Scientist: The target is the energy transducer TonB from Hymenobacter, possibly just one domain of it. The binder is a nanobody, and both chains are numbered sequentially.

Target: MPVLQGGIVALRCLLYQNNQLGQPESGYPTGIVFVGFIIDTTGLVRDARILRGLHPALNTEALRLANLLNGRFMPARNNNRPVAVSFTLPVHFPALAPAGRKQQKRCASSFTANTR

Starting nanobody: QVQLQESGGGLVQAGGSLRLSCAASERISSRYSMGWFRQAPGREREFLAQIIGDLGMMYYAESVKDRTTISRDNAKNTVYLEMNNLNADDTGIYFCAARRDGFLLDLDGFDYWGQGTQVTVSS

Predicted starting complex, target first:
């Protein structure tokens, strides 16, 4: 599995492109679901859970999105040592589109290397 | 280049809380990831928390996650650190730091640093 290259832009692109309940006409409440998880010293996502929910269906989708990140991280490093970190991921409903044409172009280019 | 100024340090009672502020000299919300570090006497500077990008994603060192909150006020170009239930091991110099967009988990990649603010926890 490729490491999450491209940093925050690649992460935003993955979340936007994969949010199955992110459309404005979904009929669900609007707002933010906060998902917490650990990125361990090997880069694996562990213990994903809802920190602040909005609606059962949206909470389930937010957990699914967080779990799609598993295997996509390098371990966090501090003082040149791997460290575990706790991550708080805000998942928006409806989904936030990547801002600006520059970020949208980076979304397309971030995923091209994975098809080869 | 962004300049960072911490405030809110000082003497705090054990079991108490701190709230630190970090003012930035330019807009931070979409250009910088912002973090907090601390350094106790005789120890390496350690990561505490980071808030990333315009989504406001946050992450915390495992050792302090249960009592630490990072937040940001984009209108004021200010980042905050709150930490509760302080003990003597929390004594040290607390630094605000910034990096431009880059790899999320390289905690050694912060380029811009404040001068630090002293926090001393008394019993």
């Amino acid at each position: 599995m490729p490491v999450l290259q491209g940093g925050i832009v690649a992460l935003r692109c993955l979340l936007y492109q994969n949010n199955q309940l992110g459309q404005p006409e979904s009929g669900y409440p609007t707002g933010i679901v906060f998902v917490g998880f650990i990125i361990d010293t090997t880069g694996l996502v562990r213990d994903a859970r809802i920190l602040r929910g909005l609606h059962p269906a949206l909470n389930t989708e937010a957990l699914r999105l967080a779990n799609l990140l598993n295997g996509r991280f390098m371990p966090a490093r501090n003082n040149n040592r791997p460290v575990a970190v706790s991550f708080t991921l805000p998942v928006h409903f409806p989904a936030l589109a990547p801002a600006g044409r520059k970020q949208q172009k980076r979304c397309a280019s971030s995923f091209t290397a994975n098809t080869r | 280049q962004v300049q960072l100024q911490e405030s809110g340090g000082g003497l705090v009672q054990a079991g108490g809380s701190l709230r630190l502020s970090c003012a930035a000299s330019e807009r931070i919300s979409s250009r910088y990831s912002m973090g907090w570090f601390r350094q106790a006497p005789g120890r390496e500077r350690e990561f505490l928390a980071q808030i990333i990008g315009d989504l406001g994603m946050m992450y915390y060192a495992e050792s302090v996650k249960d009592r630490t909150t990072i937040s940001r006020d984009n209108a004021k170009n200010t980042v905050y650190l709150e930490m509760n239930n302080l003990n003597a091991d929390d004594t040290g110099i607390y630094f605000c730091a910034a990096r431009r967009d880059g790899f999320l988990l390289d905690l050694d990649g912060f380029d811009y640093w404040g001068q630090g603010t002293q926090v001393t926890v008394s019993s």

Where is the site?

Colleague: It spans the target's helix around Ile8 and Arg12, the loop from Phe73 to Arg81, and the strand from Val85 to Pro90. The nanobody meets it with CDR2, CDR3 and framework residues. These structures and binding effects, however plausible, are computed rather than measured.

Scientist: The starting design is our reference. Its Gly102, in CDR3, only grazes target Gly7 and Ile8. What's the likely effect of G102H?

Colleague: Likely a loss in binding. The candidate has no reliable pose, so its contacts cannot tell us why.

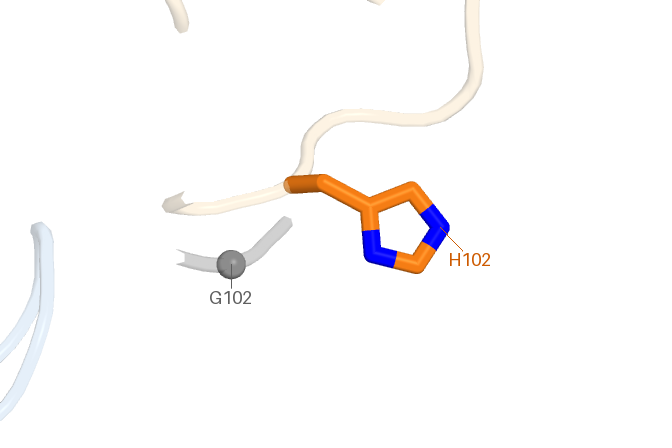
G102H, with no target residue near enough to draw; close-ups show old side chains in gray, new ones in orange and target residues in blue. Here and below, any dashes link polar atoms that lie close in one sampled model; a bond that most other predictions lack is treated as absent in the text.

Scientist: Binder Leu104, also in CDR3, rests against target Gly7 and Ile8. Which direction does binding move with L104V?

Colleague: Downward, in the prediction. The pose is uncertain, but valine is shorter and may not reach the target helix as well.

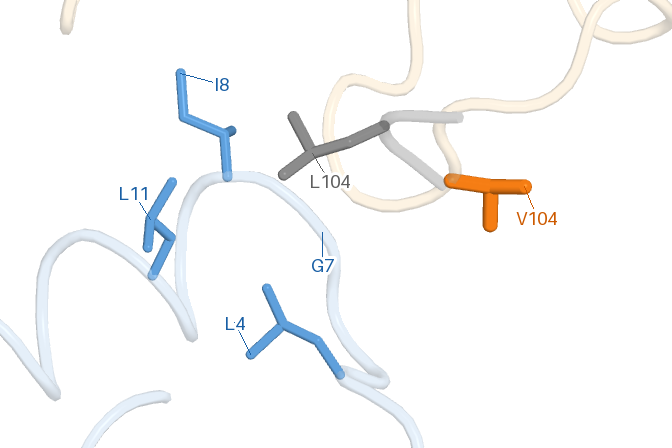
L104V, overlaid on the reference pose, with target Leu4, Gly7, Ile8 and Leu11.

Scientist: Back at the binder's lightly touching Gly102, is G102A deleterious to binding?

Colleague: Yes, it is predicted to be strongly deleterious, and no dependable pose emerges. Since alanine adds only a methyl group, the loop may need a backbone shape that favors glycine.

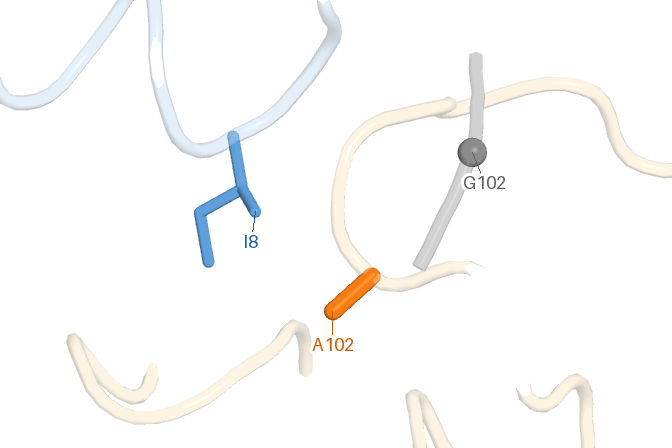
G102A, overlaid on the reference pose, with target Ile8.

Scientist: Binder Leu107, in CDR3, lies against target Arg77 and Asn78, with a backbone hydrogen bond to Arg77. Does L107F improve or worsen binding?

Colleague: It is predicted to worsen it. The ring keeps the Arg77 bond and reaches target Ala76, Val83 and Val85. Binder Glu44 gains a hydrogen bond to target Asn79, but binder Phe47 and Asp108 lose theirs to Asn78. The extra bulk may disturb the fit against this loop.

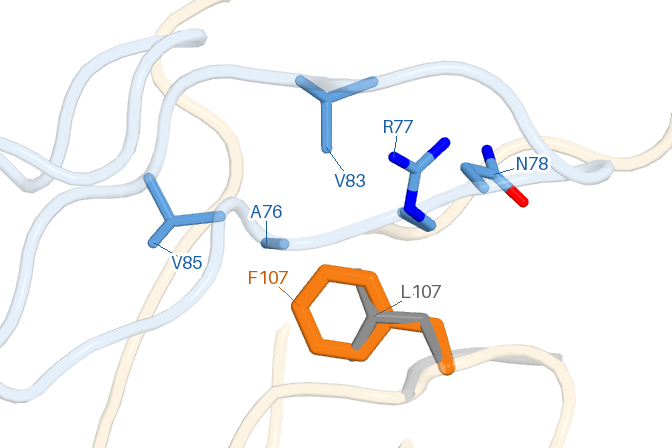
L107F with target Ala76, Arg77, Asn78, Val83 and Val85.

Scientist: What does G102Y do to binding, putting a large ring where the binder's glycine skims the helix?

Colleague: It weakens predicted binding sharply, again without a trustworthy pose. Small and large replacements both suffer, which suggests that having no side chain is what matters here.

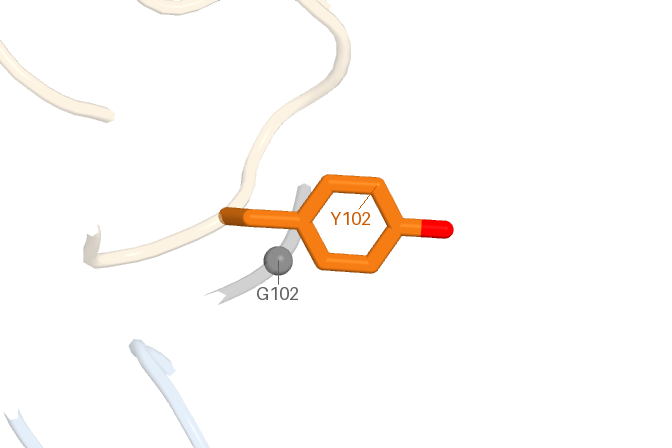
G102Y, with no target residue near enough to draw.

Scientist: Binder Leu105, in CDR3, contacts target Ile39, Phe73, Pro75 and Ala76, and its backbone bonds to Arg77. How would binding shift with L105I?

Colleague: It would probably weaken. Isoleucine touches target Phe73 and Phe87 but loses the Arg77 bond. Binder Glu44 also loses its salt bridge to target Arg81, and binder Arg45 its bond to Asn79. Despite gains elsewhere, the hold on the loop seems looser in this candidate.

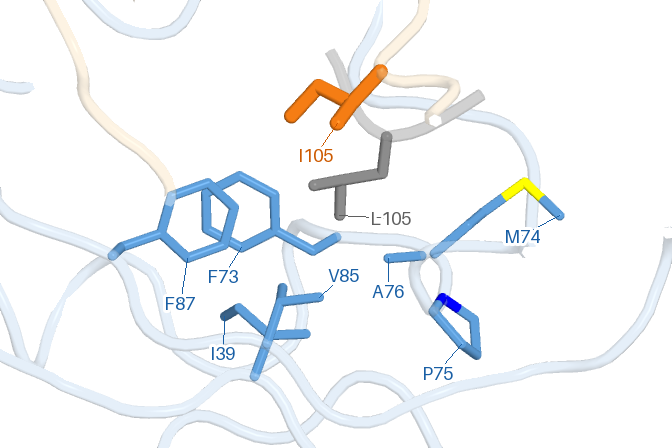
L105I with target Ile39, Phe73, Met74, Pro75, Ala76, Val85 and Phe87.

Scientist: In CDR2, binder Ile52 sits against target Ile8. What's the likely effect of I52T?

Colleague: Likely a large gain, and this candidate becomes the reference. Threonine still touches Ile8, and binder Asp54 now packs against its salt-bridge partner, target Arg12. A smaller, more polar residue may let CDR2 settle better, though the contacts hardly explain so large a change.

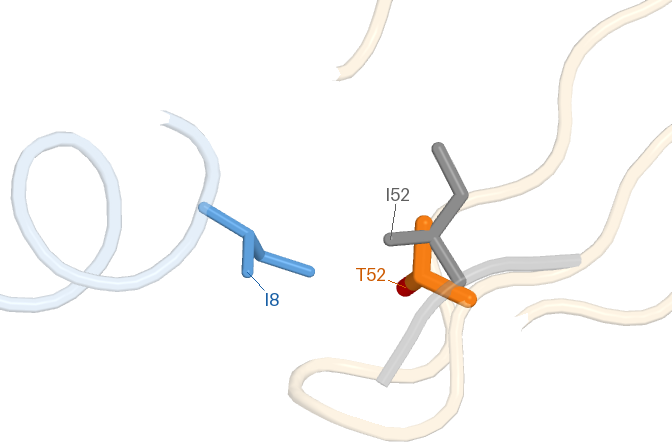
I52T with target Ile8.

Scientist: In this reference, binder Leu104 touches target Ile8. Which direction does binding move with L104N?

Colleague: Steeply downward, by prediction, with no convincing pose. Asparagine is close to leucine in size, but its polar amide probably suits this greasy surface poorly.

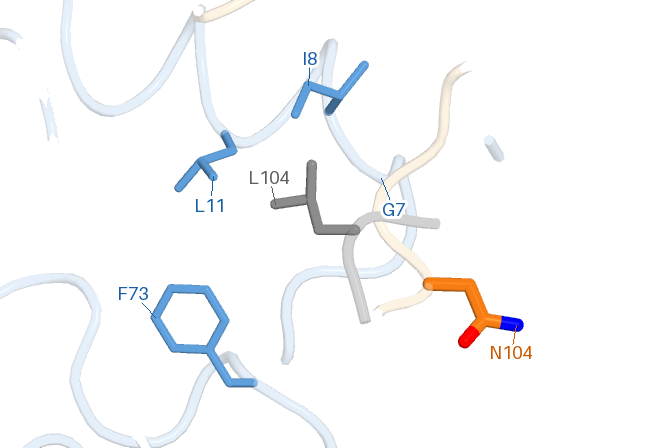
L104N with target Gly7, Ile8, Leu11 and Phe73.

Scientist: Binder Leu107 still holds target Arg77 and Asn78. With Thr52 in place, is L107F deleterious?

Colleague: Yes, it is again predicted to be deleterious. The ring retains those contacts and adds target Ala76, Val83 and Val85, while binder Leu105 loses touch with target Phe87. No Asn78 bonds are lost this time, so their loss cannot be the whole explanation. Touching more residues need not mean fitting better.

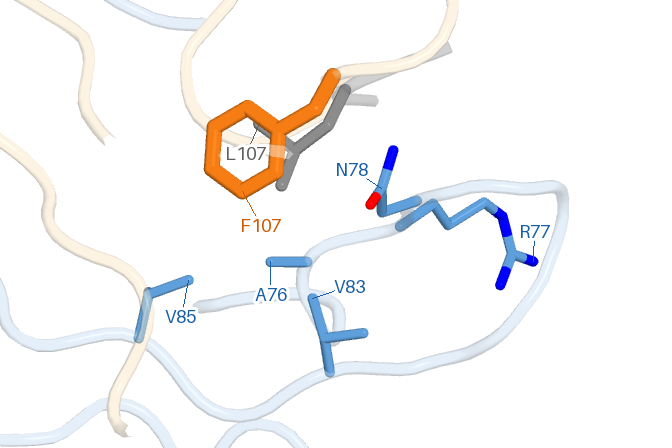
L107F in the Thr52 background, with target Ala76, Arg77, Asn78, Val83 and Val85.

Scientist: Binder Tyr59, in CDR2, leans on target Phe87. Can you tell me whether Y59V improves or worsens binding?

Colleague: It improves predicted binding, so the reference now carries I52T/Y59V. Valine touches both Val85 and Phe87 of the target, and binder Met57 and Glu62 gain contacts along the same strand. Valine favors strand conformations, and its compact shape plausibly fits this hydrophobic patch better.

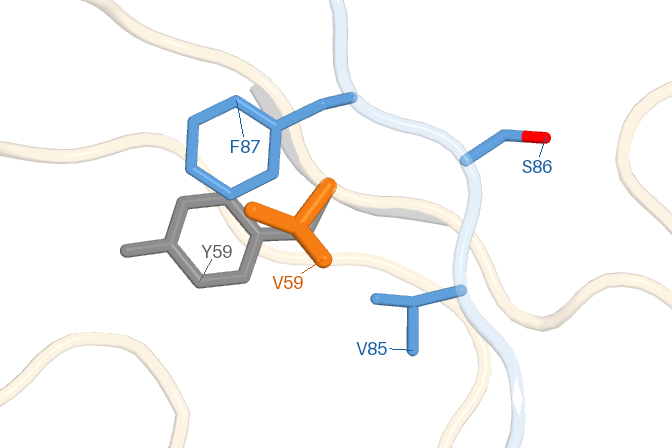
Y59V with target Val85, Ser86 and Phe87.

Scientist: Nearby, binder Met57 touches target Ile8, Leu11, Phe87, Leu89 and Pro90. What does M57L do to binding?

Colleague: It strengthens binding in the prediction and joins the reference. Leucine keeps Ile8, Phe87 and Leu89, while binder Leu55 picks up target Leu11. Binder Glu62 trades a bond to the backbone of target Ser86 for one to Ala84. Being less flexible than methionine, leucine may cost less to fix between helix and strand.

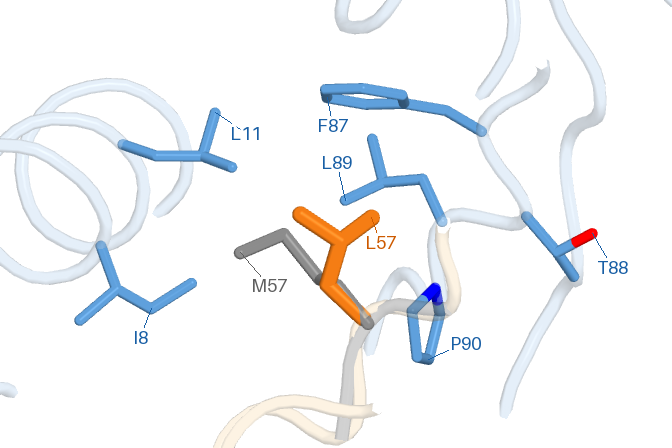
M57L with target Ile8, Leu11, Phe87, Thr88, Leu89 and Pro90.

Scientist: Binder Leu105 now touches target Phe73 and Ala76 and bonds to Arg77. How would binding shift with L105I in this background?

Colleague: It would probably not shift, so leucine stays. Isoleucine contacts target Met74 and Ala76, and this time the Arg77 backbone bond survives. That may be why the same mutation is now tolerated.

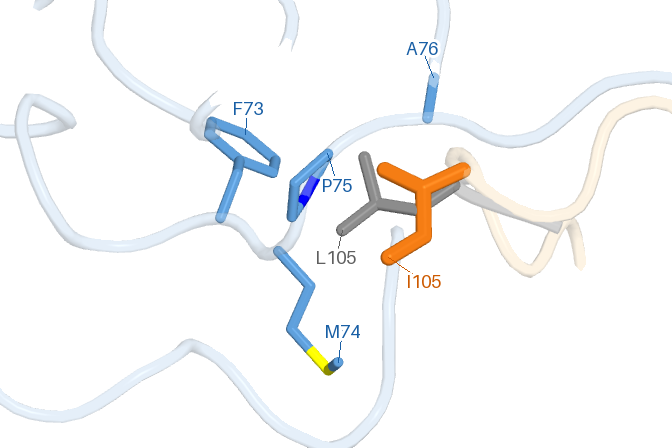
L105I with target Phe73, Met74, Pro75 and Ala76.

Scientist: Binder Leu104 remains against target Ile8. What's the likely effect of L104N on the present reference?

Colleague: Likely a large loss once more. Asparagine leaves Ile8 and merely brushes target Met1 and Pro2, which supports a need for hydrophobic packing here.

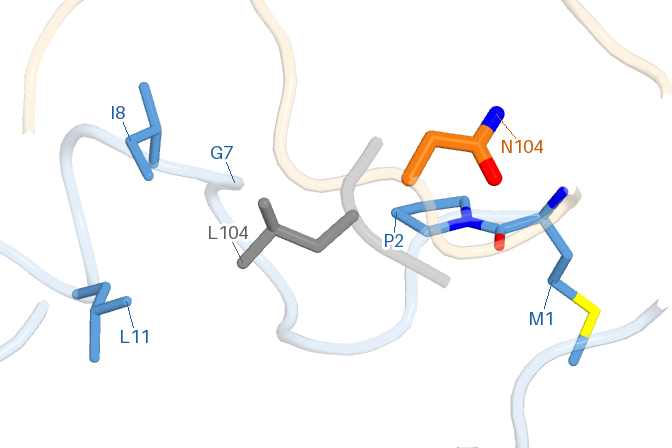
L104N with target Met1, Pro2, Gly7, Ile8 and Leu11.

Scientist: And which direction does binding move with L104F, giving that Ile8 contact an aromatic ring?

Colleague: Nowhere; predicted binding stays flat, and the reference is unchanged. Phenylalanine spreads across target Leu4, Gly7, Ile8, Leu11, Phe73 and Phe87, while binder Glu62 loses its bond to target Ala84. The position seems to need a sizable hydrophobic group, with no reward for exceeding leucine.

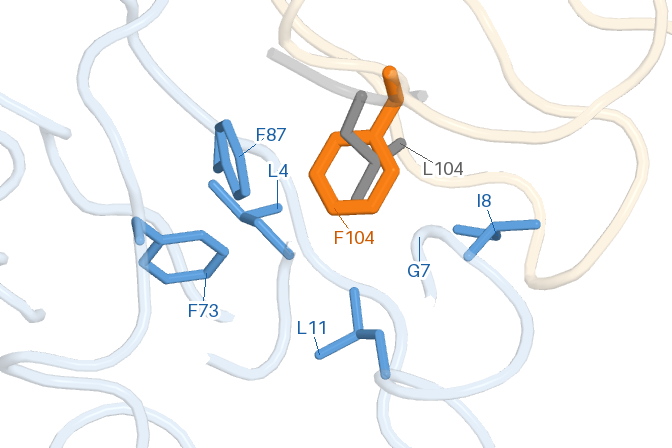
L104F with target Leu4, Gly7, Ile8, Leu11, Phe73 and Phe87.

Scientist: Binder Met58, in CDR2, covers target Phe34 and Thr88 and pairs with the Thr88 backbone. Is M58N deleterious?

Colleague: Yes, the prediction is that it is. The backbone bond remains, but the packing on both residues disappears. The long nonpolar side chain apparently contributes something the bond alone cannot.

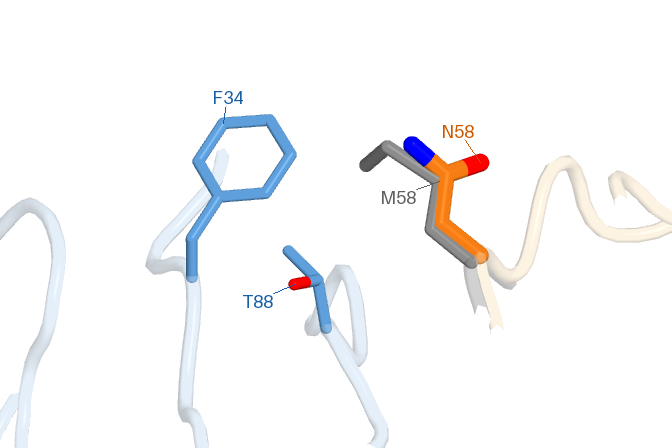
M58N with target Phe34 and Thr88.

Scientist: Returning to binder Leu105, against target Phe73 and Ala76 and bonded to Arg77, does L105Y improve or worsen binding?

Colleague: Neither; it looks neutral in the prediction, and we keep leucine. Tyrosine packs on target Met74 instead and preserves the Arg77 bond. As with isoleucine, that bond may matter more than the exact side chain.

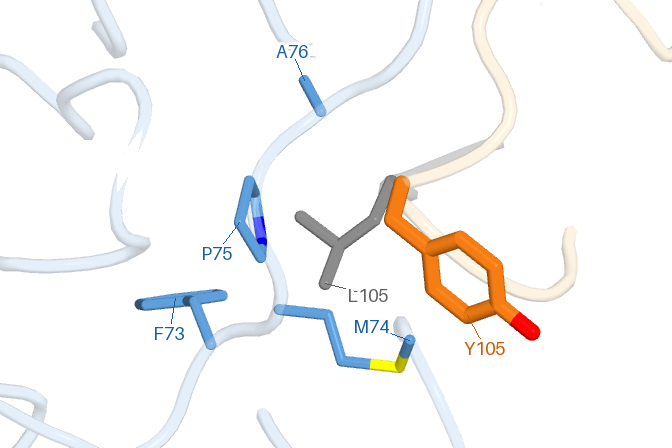
L105Y with target Phe73, Met74, Pro75 and Ala76.

Scientist: What does L107S do to binding, given binder Leu107's backbone bond to target Arg77 and its packing on Arg77 and Asn78?

Colleague: It is predicted to weaken binding greatly. Serine makes no lasting target contact. The salt bridge from binder Glu44 to target Arg81 also goes, as does the bond from binder Phe47 to Asn78. Leucine seems to brace this region, with serine too small and polar and phenylalanine perhaps too bulky.

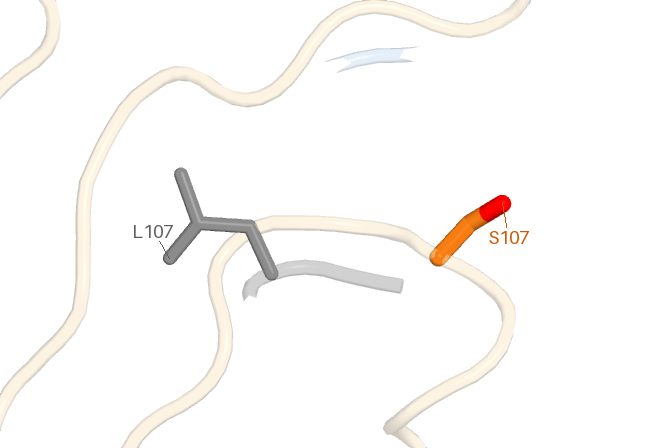
L107S, with the reference binder overlaid on the new pose and no target residue near enough to draw.

Scientist: Which design comes out best overall?

Colleague: The one carrying I52T/M57L/Y59V, all in CDR2. It is predicted to bind far better than the start, with a confidently modelled interface.

Final nanobody: QVQLQESGGGLVQAGGSLRLSCAASERISSRYSMGWFRQAPGREREFLAQITGDLGLMVYAESVKDRTTISRDNAKNTVYLEMNNLNADDTGIYFCAARRDGFLLDLDGFDYWGQGTQVTVSS

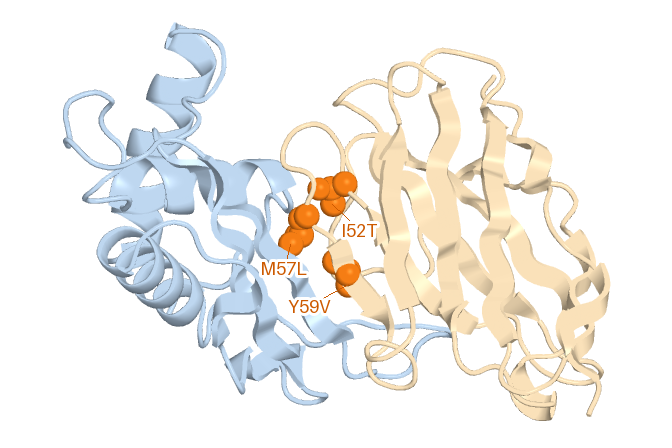
The final complex, with the target in pale blue, the binder in pale orange and the changed side chains as orange spheres.

Scientist: So what does this target want from a binder?

Colleague: The predictions favor compact side chains where CDR2 meets the target's helix and strand: Thr52 against Ile8, Leu57 between Ile8 and Phe87, and Val59 over Val85 and Phe87. Binder Met58 is best left long and nonpolar over target Phe34, with the backbones of binder residues 58 and 60 pairing along the strand.

In CDR3, they favor glycine at 102, leucine or phenylalanine at 104, and leucine at 107. Position 105 appears more forgiving, provided its backbone still bonds to target Arg77. The final model also keeps salt bridges from binder Asp54 to target Arg12 and binder Glu44 to target Arg81, plus bonds from binder Asp108 to the loop around Asn78, though no mutation tests these directly.

The predictions argue against adding a side chain at binder position 102, shortening 104, enlarging 107, or putting small polar residues at 58, 104 or 107.